Interviewer: The binder covers a largely hydrophobic surface of an Arthrobacter globin, formed by several helices and bordered by an arginine-rich loop.

The target sequence is: MDPAGTAADGAEVTTEADYSDTFYGQVGGHETFKKIIHVFYQGIAADPVLRAMYAEEDLGPAEHRMLMFIEQYWGGPRTYLEERGHPRLRMRHVPFAITPEARDRWLAAMRAGLDAVEISPLHEATLWDYLERAAASLVNAPSDPSQTLR

The starting minibinder, 67 residues long, is: QSILERLRELMREDQPPKAAAVLMFFFDFFAGADGDDEGDDEEEEEDRALERLMEEFFDKYSDRLQQ

Backbone model:
């Protein structure tokens, strides 16, 4: 038993999650992602094409789940798995048929979210490249990007 | 086809951005739709399978430190 515990810095570790080694922590953690995702969902709500894709009258729960997902993906807390509960595939038949236009509008809303925060150009590029690739994979019309010339 | 089959395929091919997009799409669009079914054992098994895949996904891909 160590009396140094009375002056120990260890008690402070339990109240200060250390994410300094994660992308999440390096870009500013919860407050950065919260702002990005909030502005993103404001864009969704204001875009008739995107808004029509959500059945919910209140987008708040969707915003919260998306925030928890992206935070955990980039190395933040495991709140998504702990708070989401067990998934229910009751609407598994609903297609996620995303057109290239919907993808582009989705990316524009996310761009606005990224523009609302101040992060380094390198971190911004890393996050944007991921989001752009993720959004491209949502398109349910198989096509080679080189074949979609305008 | 199904979200579950698509996620398994993407994880088998080691394509984290596509797997993440399917999960994000699932929770952006499907989260409030699970309230009308109780007692179908096959659907409950699919829900458990999705839960395991989501845990596996995060165990495999969620700690993305910058290169």
């Amino acid at each position: 038993m160590d009396p140094a515990g009375t002056a120990a810095d260890g008690a402070e570790v339990t109240t200060e999650a250390d994410y300094s080694d994660t992308f999440y922590g390096q870009v500013g953690g919860h407050e950065t992602f919260k702002k990005i995702i909030h502005v993103f969902y404001q864009g969704i709500a204001a875009d008739p094409v995107l808004r029509a894709m959500y059945a919910e009258e209140d987008l708040g729960p969707a915003e919260h789940r998306m925030l928890m997902f992206i935070e955990q993906y980039w190395g933040g807390p495991r709140t998504y798995l702990e708070e989401r509960g067990h998934p229910r595939l009751r609407m598994r038949h609903v297609p996620f048929a995303i057109t290239p236009e919907a993808r582009d509008r989705w990316l524009a809303a996310m761009r606005a979210g990224l523009d609302a925060v101040e992060i380094s150009p390198l971190h911004e590029a890393t996050l944007w490249d991921y989001l752009e690739r993720a959004a491209a994979s949502l398109v349910n019309a198989p096509s080679d990007p080189s074949q979609t010339l305008r | 086809q199904s979200i579950l089959e698509r996620l398994r395929e993407l994880m088998r091919e080691d394509q984290p951005p596509k797997a993440a997009a399917v999960l994000m799409f699932f929770f952006d669009f499907f989260a409030g739709a699970d309230g009308d079914d109780e007692g179908d054992d096959e659907e409950e098994e699919e829900d458990r399978a999705l839960e395991r895949l989501m845990e596996e996904f995060f165990d495999k891909y969620s700690d993305r430190l910058q290169q």

How do they meet?

Designer: Every structure and outcome here is computed from a model of the interface, not measured. The binder's second helix sets Met24, Phe25 and Phe27 against hydrophobic side chains, while its Asp28 hydrogen-bonds to target Tyr41 and Tyr54. The third helix adds aromatic packing and salt bridges.

Interviewer: What happens with lysine in place of binder Glu51?

Designer: Predicted binding is about the same, so the starting sequence remains the working design. Lysine gives up a hydrogen bond to target His86 but still rests against that residue and Pro87, suggesting the bond is dispensable.

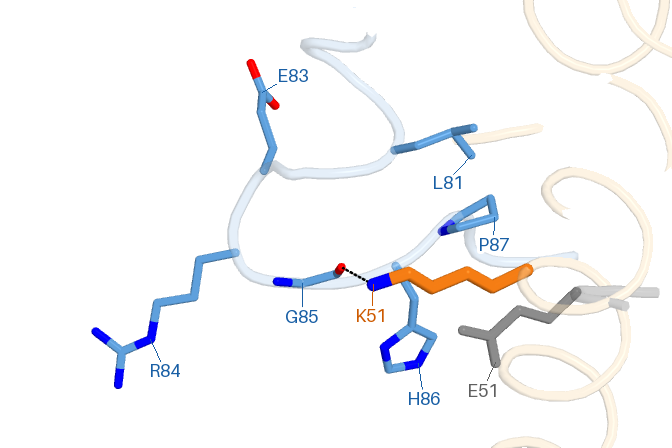
Lysine (orange) in place of Glu51 (gray), with target residues including His86 and Pro87 in blue. The close-ups each come from a single predicted structure, whose polar contacts are dashed; the text goes by what most predictions agree on, which may be fewer bonds.

Interviewer: And methionine in place of Phe26, leucine in place of Phe58 and glutamate in place of Arg64?

Designer: That variant has weaker predicted binding and is dropped. It has no reliable modelled pose. Binder Phe26 had touched target Pro87 and Leu89, and Phe58 a patch including target Phe69 and Tyr80, so lost aromatic packing is one possible cause.

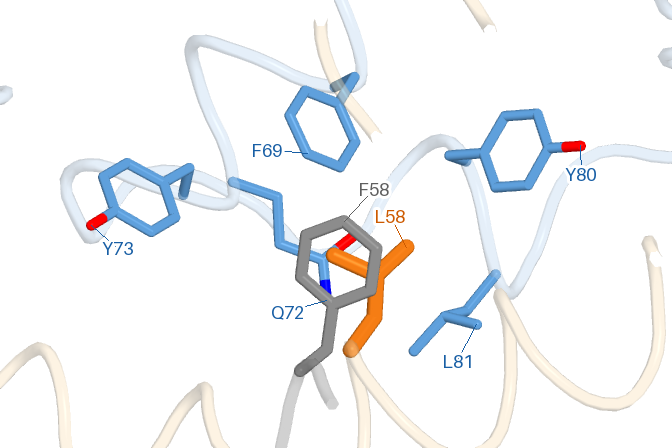
Leucine in place of Phe58, near target Phe69, Gln72 and Tyr80.

Interviewer: What about tyrosine in place of Met54, in the third helix?

Designer: Predicted binding is stronger, and the tyrosine joins the working design. It keeps methionine's contact with target Tyr80, reaches Leu81 and hydrogen-bonds to Gln72. A ring with a polar tip seems to suit this mixed patch, although the whole pose also shifts.

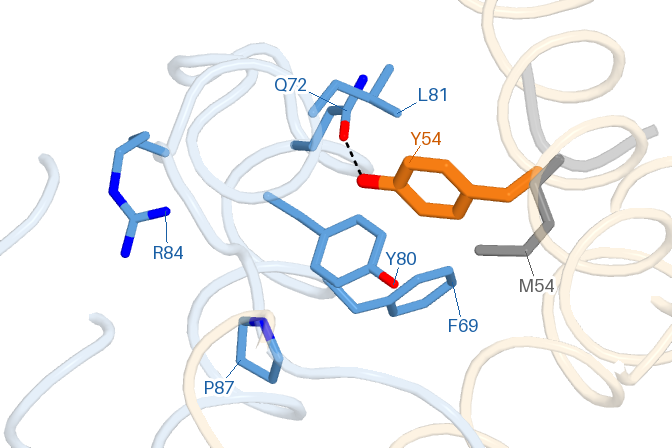
Tyrosine in place of Met54, near target Gln72, Tyr80 and Leu81.

Interviewer: Glutamate in place of Pro17, glycine in place of Ala20 and alanine in place of Phe30?

Designer: Together they strengthen predicted binding, so all are kept. Binder Glu17 forms a salt bridge with target Arg133, while Gly20 only grazes the target's aromatic rings. Binder Ala30 trades packing around target Phe96 for contact with Leu89 and a backbone hydrogen bond to Arg65. No single substitution can be credited.

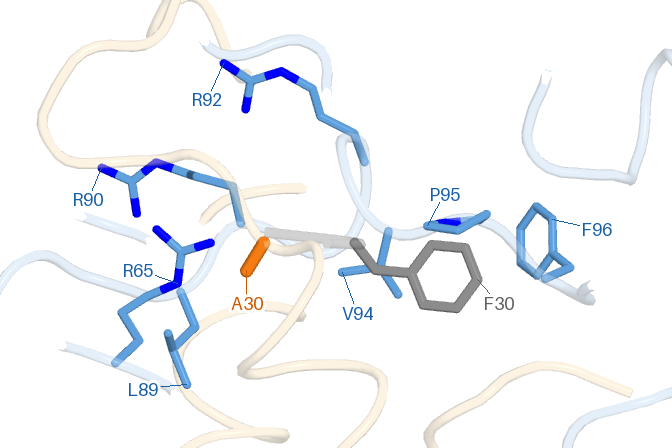
Alanine in place of Phe30, near target Arg65, Leu89 and Phe96.

Interviewer: Does alanine in place of Glu45 matter?

Designer: Predicted binding hardly moves, and glutamate stays. Neither side chain makes lasting contact with the target from this third-helix position.

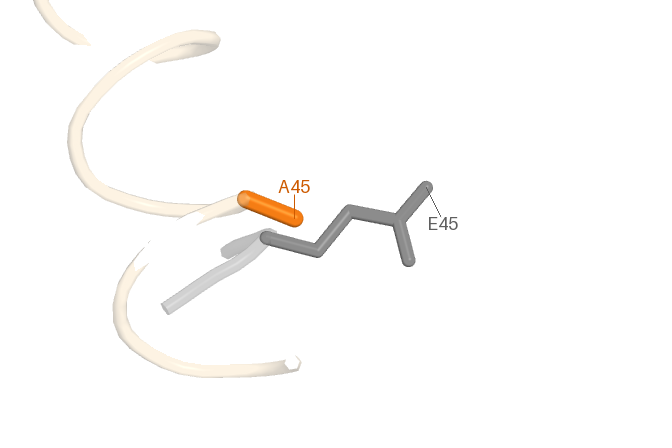
Alanine in place of Glu45, with no target residue close enough to show.

Interviewer: Further along that helix, threonine in place of Phe57?

Designer: Predicted binding is far weaker, so phenylalanine stays. Its ring lies against target Tyr73, whereas threonine finds no stable partner. Binder Tyr61 picks up contact with that tyrosine, but apparently cannot compensate.

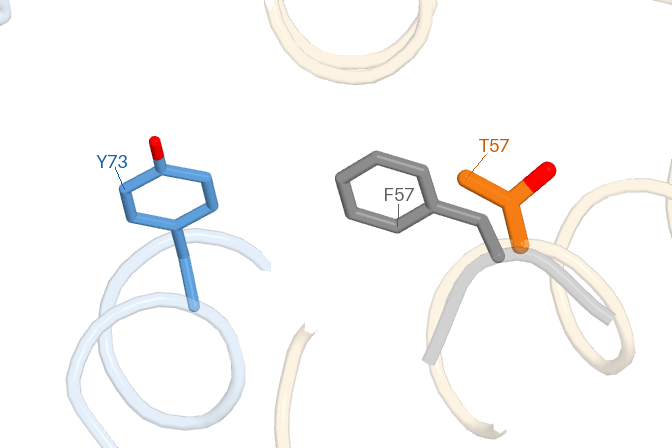
Threonine in place of Phe57, near target Tyr73.

Interviewer: How does glutamine in place of Phe29 fare?

Designer: It leaves predicted binding about level and is not adopted. At the end of the second helix, glutamine still touches target Tyr54 and exchanges Met53 and Pro95 for Leu149. A ring seems optional here.

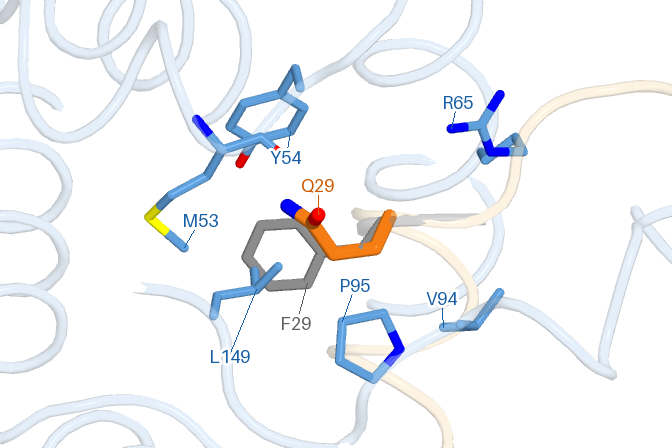
Glutamine in place of Phe29, near target Met53, Tyr54 and Leu149.

Interviewer: Take tyrosine in place of Ala21, leucine in place of Asp28 and tyrosine in place of Glu38.

Designer: The prediction is weaker binding, and none is kept. The new tyrosines add contacts, including target Arg133 and Arg88. Leucine packs nicely among hydrophobic neighbours but cannot reproduce aspartate's side-chain hydrogen bonds to target Tyr41, Tyr54 and Trp106, a loss that may outweigh those gains.

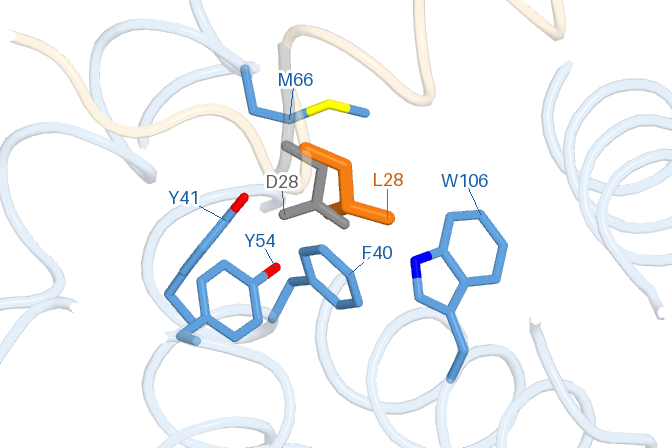
Leucine in place of Asp28, near target Tyr41, Tyr54 and Trp106.

Interviewer: What of tyrosine in place of Glu17, tryptophan in place of Phe26 and histidine in place of Phe58?

Designer: This variant is predicted to bind far more weakly and is discarded. The salt bridge to target Arg133 disappears, and tryptophan retains only Met91 among the target loop residues its predecessor touched. Histidine hydrogen-bonds to target Gln72 but leaves Phe69 and Tyr73. Any of these losses could contribute.

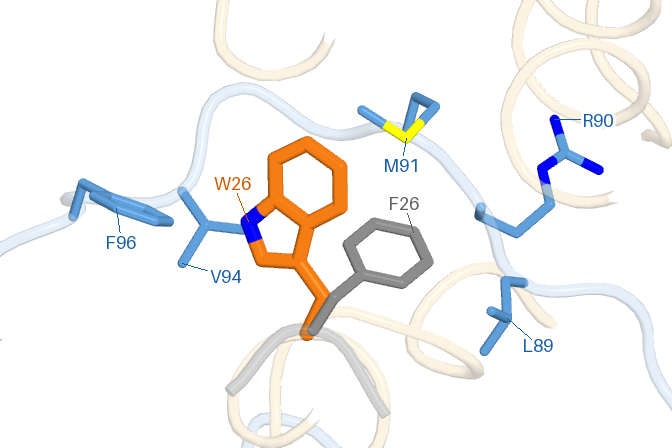
Tryptophan in place of Phe26, near target Leu89, Met91 and Val94.

Interviewer: Near the binder's tail, asparagine in place of Gln66?

Designer: There is no real change in predicted binding, so glutamine remains. The shorter amide keeps target Trp74 but loses Thr22, Gly75 and a hydrogen bond to the Phe23 backbone, so those contacts may count for little.

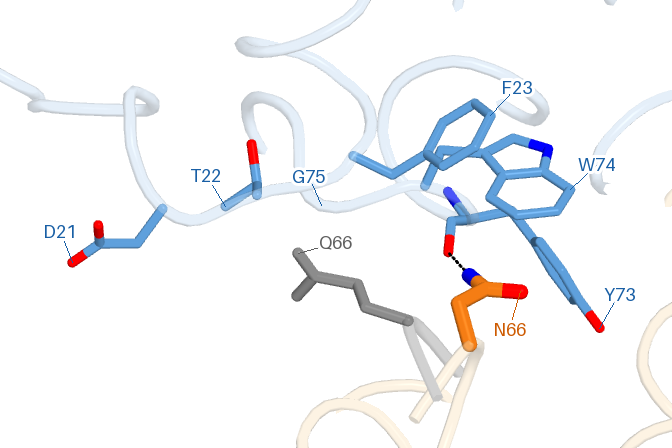
Asparagine in place of Gln66, near target Thr22, Phe23 and Trp74.

Interviewer: In the binder's long loop, serine in place of Gly32, valine in place of Ala33 and glutamate in place of Asp37?

Designer: Predicted binding becomes stronger, and all enter the working design. Serine hydrogen-bonds to target Arg65 and, through its backbone, Glu56. Valine lies along target Arg88, Leu89 and Arg90, pairing backbones with Arg88. Glutamate loses aspartate's salt bridge to target Arg90, but the closer fit of the loop plausibly outweighs that.

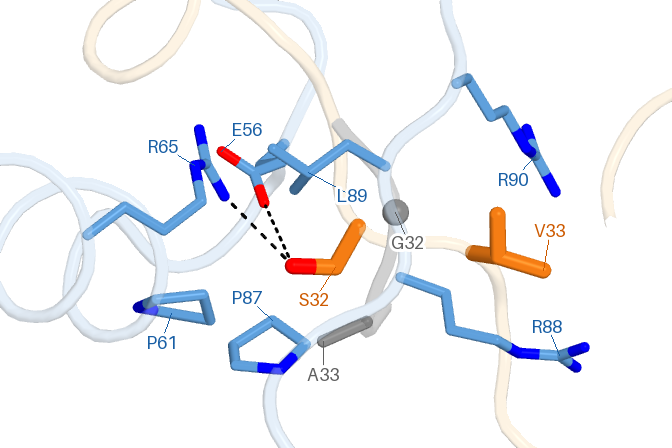
Serine in place of Gly32 and valine in place of Ala33, near target Glu56, Arg65 and Arg88.

Interviewer: And tryptophan in place of Leu50?

Designer: It weakens predicted binding, so leucine stays. From the third helix, leucine touches target Leu89 and Met91, while tryptophan keeps only Met91. The bulky ring probably fits this loop less well.

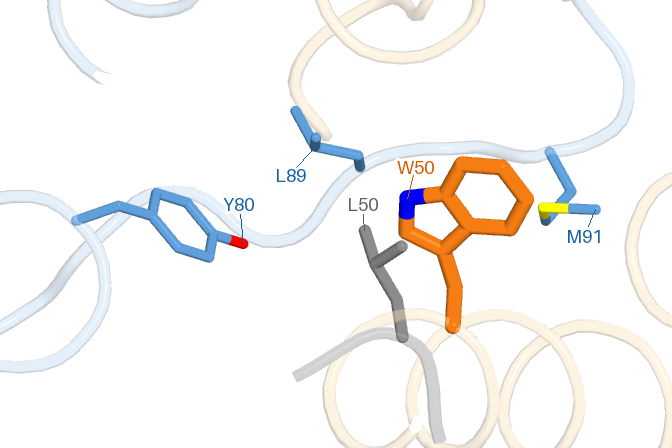
Tryptophan in place of Leu50, near target Leu89 and Met91.

Interviewer: One helical turn back, leucine in place of Glu46?

Designer: Predicted binding is essentially unchanged, as is the working design. Either side chain rests on target Met91, so charge seems unimportant here.

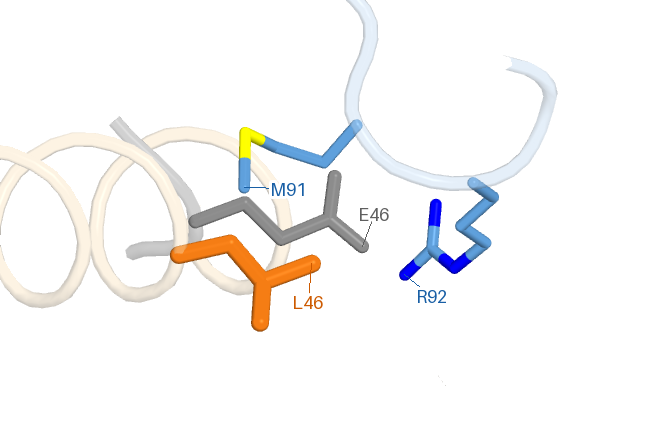
Leucine in place of Glu46, near target Met91 and Arg92.

Interviewer: What does proline in place of Ala31 do in the loop?

Designer: Predicted binding holds steady, and alanine is retained. Proline preserves the backbone hydrogen bond with target Arg90 and the contact with Glu56. Its extra packing against target Ala55 and Arg90 brings no evident benefit.

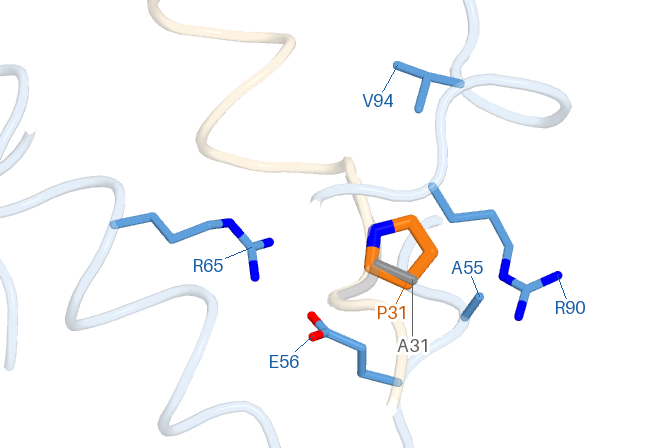
Proline in place of Ala31, near target Ala55, Glu56 and Arg90.

Interviewer: Serine in place of Ala30, leucine in place of binder Tyr54 and leucine in place of Gln66?

Designer: The combination gives weaker predicted binding and is set aside. Serine adds a hydrogen bond to target Arg65 but loses Leu89, and binder Leu66 touches target Trp74. Binder Leu54 still packs but cannot hydrogen-bond to target Gln72, a possible cause that this variant does not isolate.

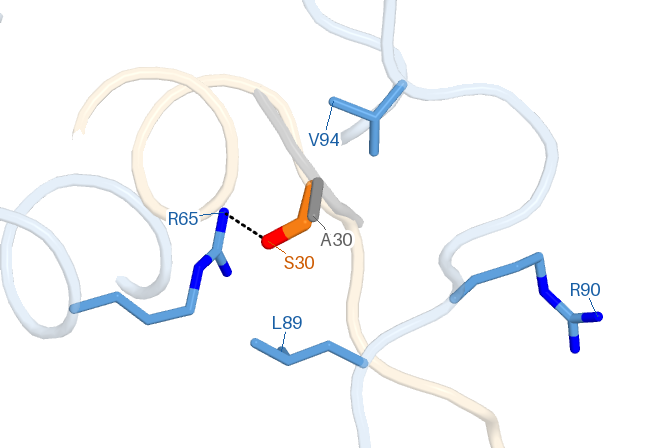
Serine in place of Ala30, near target Arg65 and Leu89.

Interviewer: How about leucine in place of Gly39?

Designer: Stronger binding is predicted, and leucine is carried forward. This loop position had no consistent partner and now leans on target Arg88, probably using the nonpolar stem of the arginine. Binder Glu43 also gains a salt bridge to target Arg90.

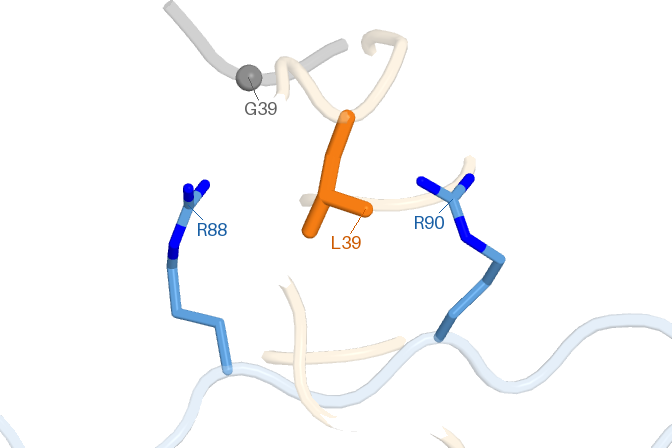
Leucine in place of Gly39, near target Arg88 and Arg90.

Interviewer: Consider valine in place of Phe25, glutamate in place of Asp28 and proline in place of Leu39.

Designer: Predicted binding comes out weaker, so none is adopted. Valine keeps target Leu138 but loses Ile98, Trp106 and Ala135. Glutamate loses the hydrogen bonds to target Tyr41 and Tyr54, hinting that length matters as well as charge. Proline touches target Arg90 instead of Arg88.

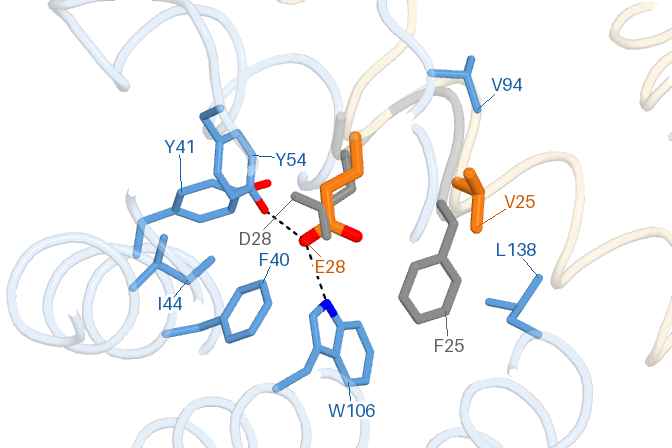
Glutamate in place of Asp28 and valine in place of Phe25, near target Tyr41, Trp106 and Leu138.

Interviewer: Isoleucine in place of Asp28, glutamine in place of Glu38 and tryptophan in place of Glu46?

Designer: These weaken predicted binding and are left out. Glutamine has no lasting contact, and tryptophan still meets target Met91. Isoleucine forfeits the hydrogen bonds to target Tyr41, Tyr54 and Trp106, which seems the likeliest explanation.

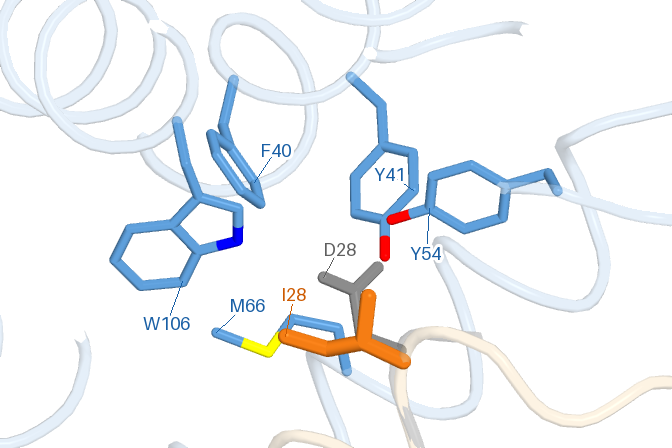
Isoleucine in place of Asp28, near target Tyr41, Tyr54 and Trp106.

Interviewer: What about tyrosine in place of Gln1, tryptophan in place of Met24 and alanine in place of Phe25?

Designer: Binding is predicted to be weaker, so the working design stands. Tyrosine finds no stable contact. Tryptophan keeps methionine's partners and adds target Ile70 and Met110, while alanine loses target Ile98, Trp106 and Ala135. Crowding by one ring or removal of the other could be responsible.

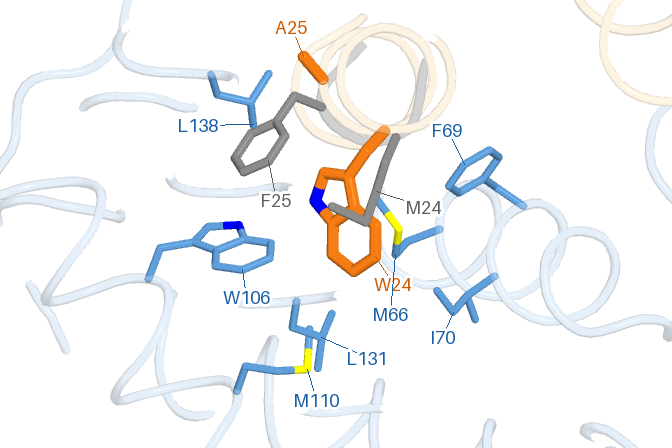
Tryptophan in place of Met24 and alanine in place of Phe25, near target Ile70, Trp106 and Leu138.

Interviewer: Which design is best overall?

Designer: The one carrying binder Glu17, Gly20, Ala30, Ser32, Val33, Glu37, Leu39 and Tyr54. Its predicted binding is far stronger than the starting design's, and its interface is modelled with confidence.

Its sequence is: QSILERLRELMREDQPEKAGAVLMFFFDFAASVDGDEELDDEEEEEDRALERLYEEFFDKYSDRLQQ

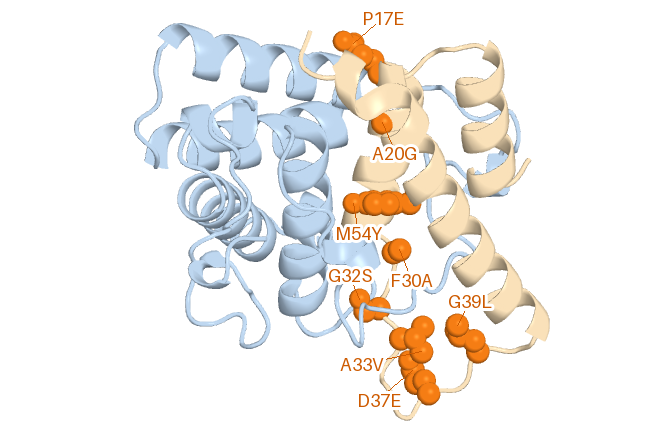
The final complex, with the target pale blue, the binder pale orange and side chains that differ from the start as orange spheres.

Interviewer: So what does this target want from a binder?

Designer: The predictions favor a hydrophobic face with well-placed polar groups. On the binder's second helix, that means nonpolar Met24, aromatic Phe25, Phe26 and Phe27, and a short acid, Asp28, facing target Tyr41, Tyr54 and Trp106. That advice rests on contacts and combined substitutions. Single substitutions support binder Phe57 against target Tyr73, binder Tyr54 beside target Gln72, and binder Leu39 against target Arg88.

The predictions also favor a binder loop that hydrogen-bonds to the target's backbone, with acidic residues near the target's arginines. They argue against tryptophan at binder position 50 and threonine at 57 and, less directly, against replacing Asp28 or shrinking Phe25 and Phe58.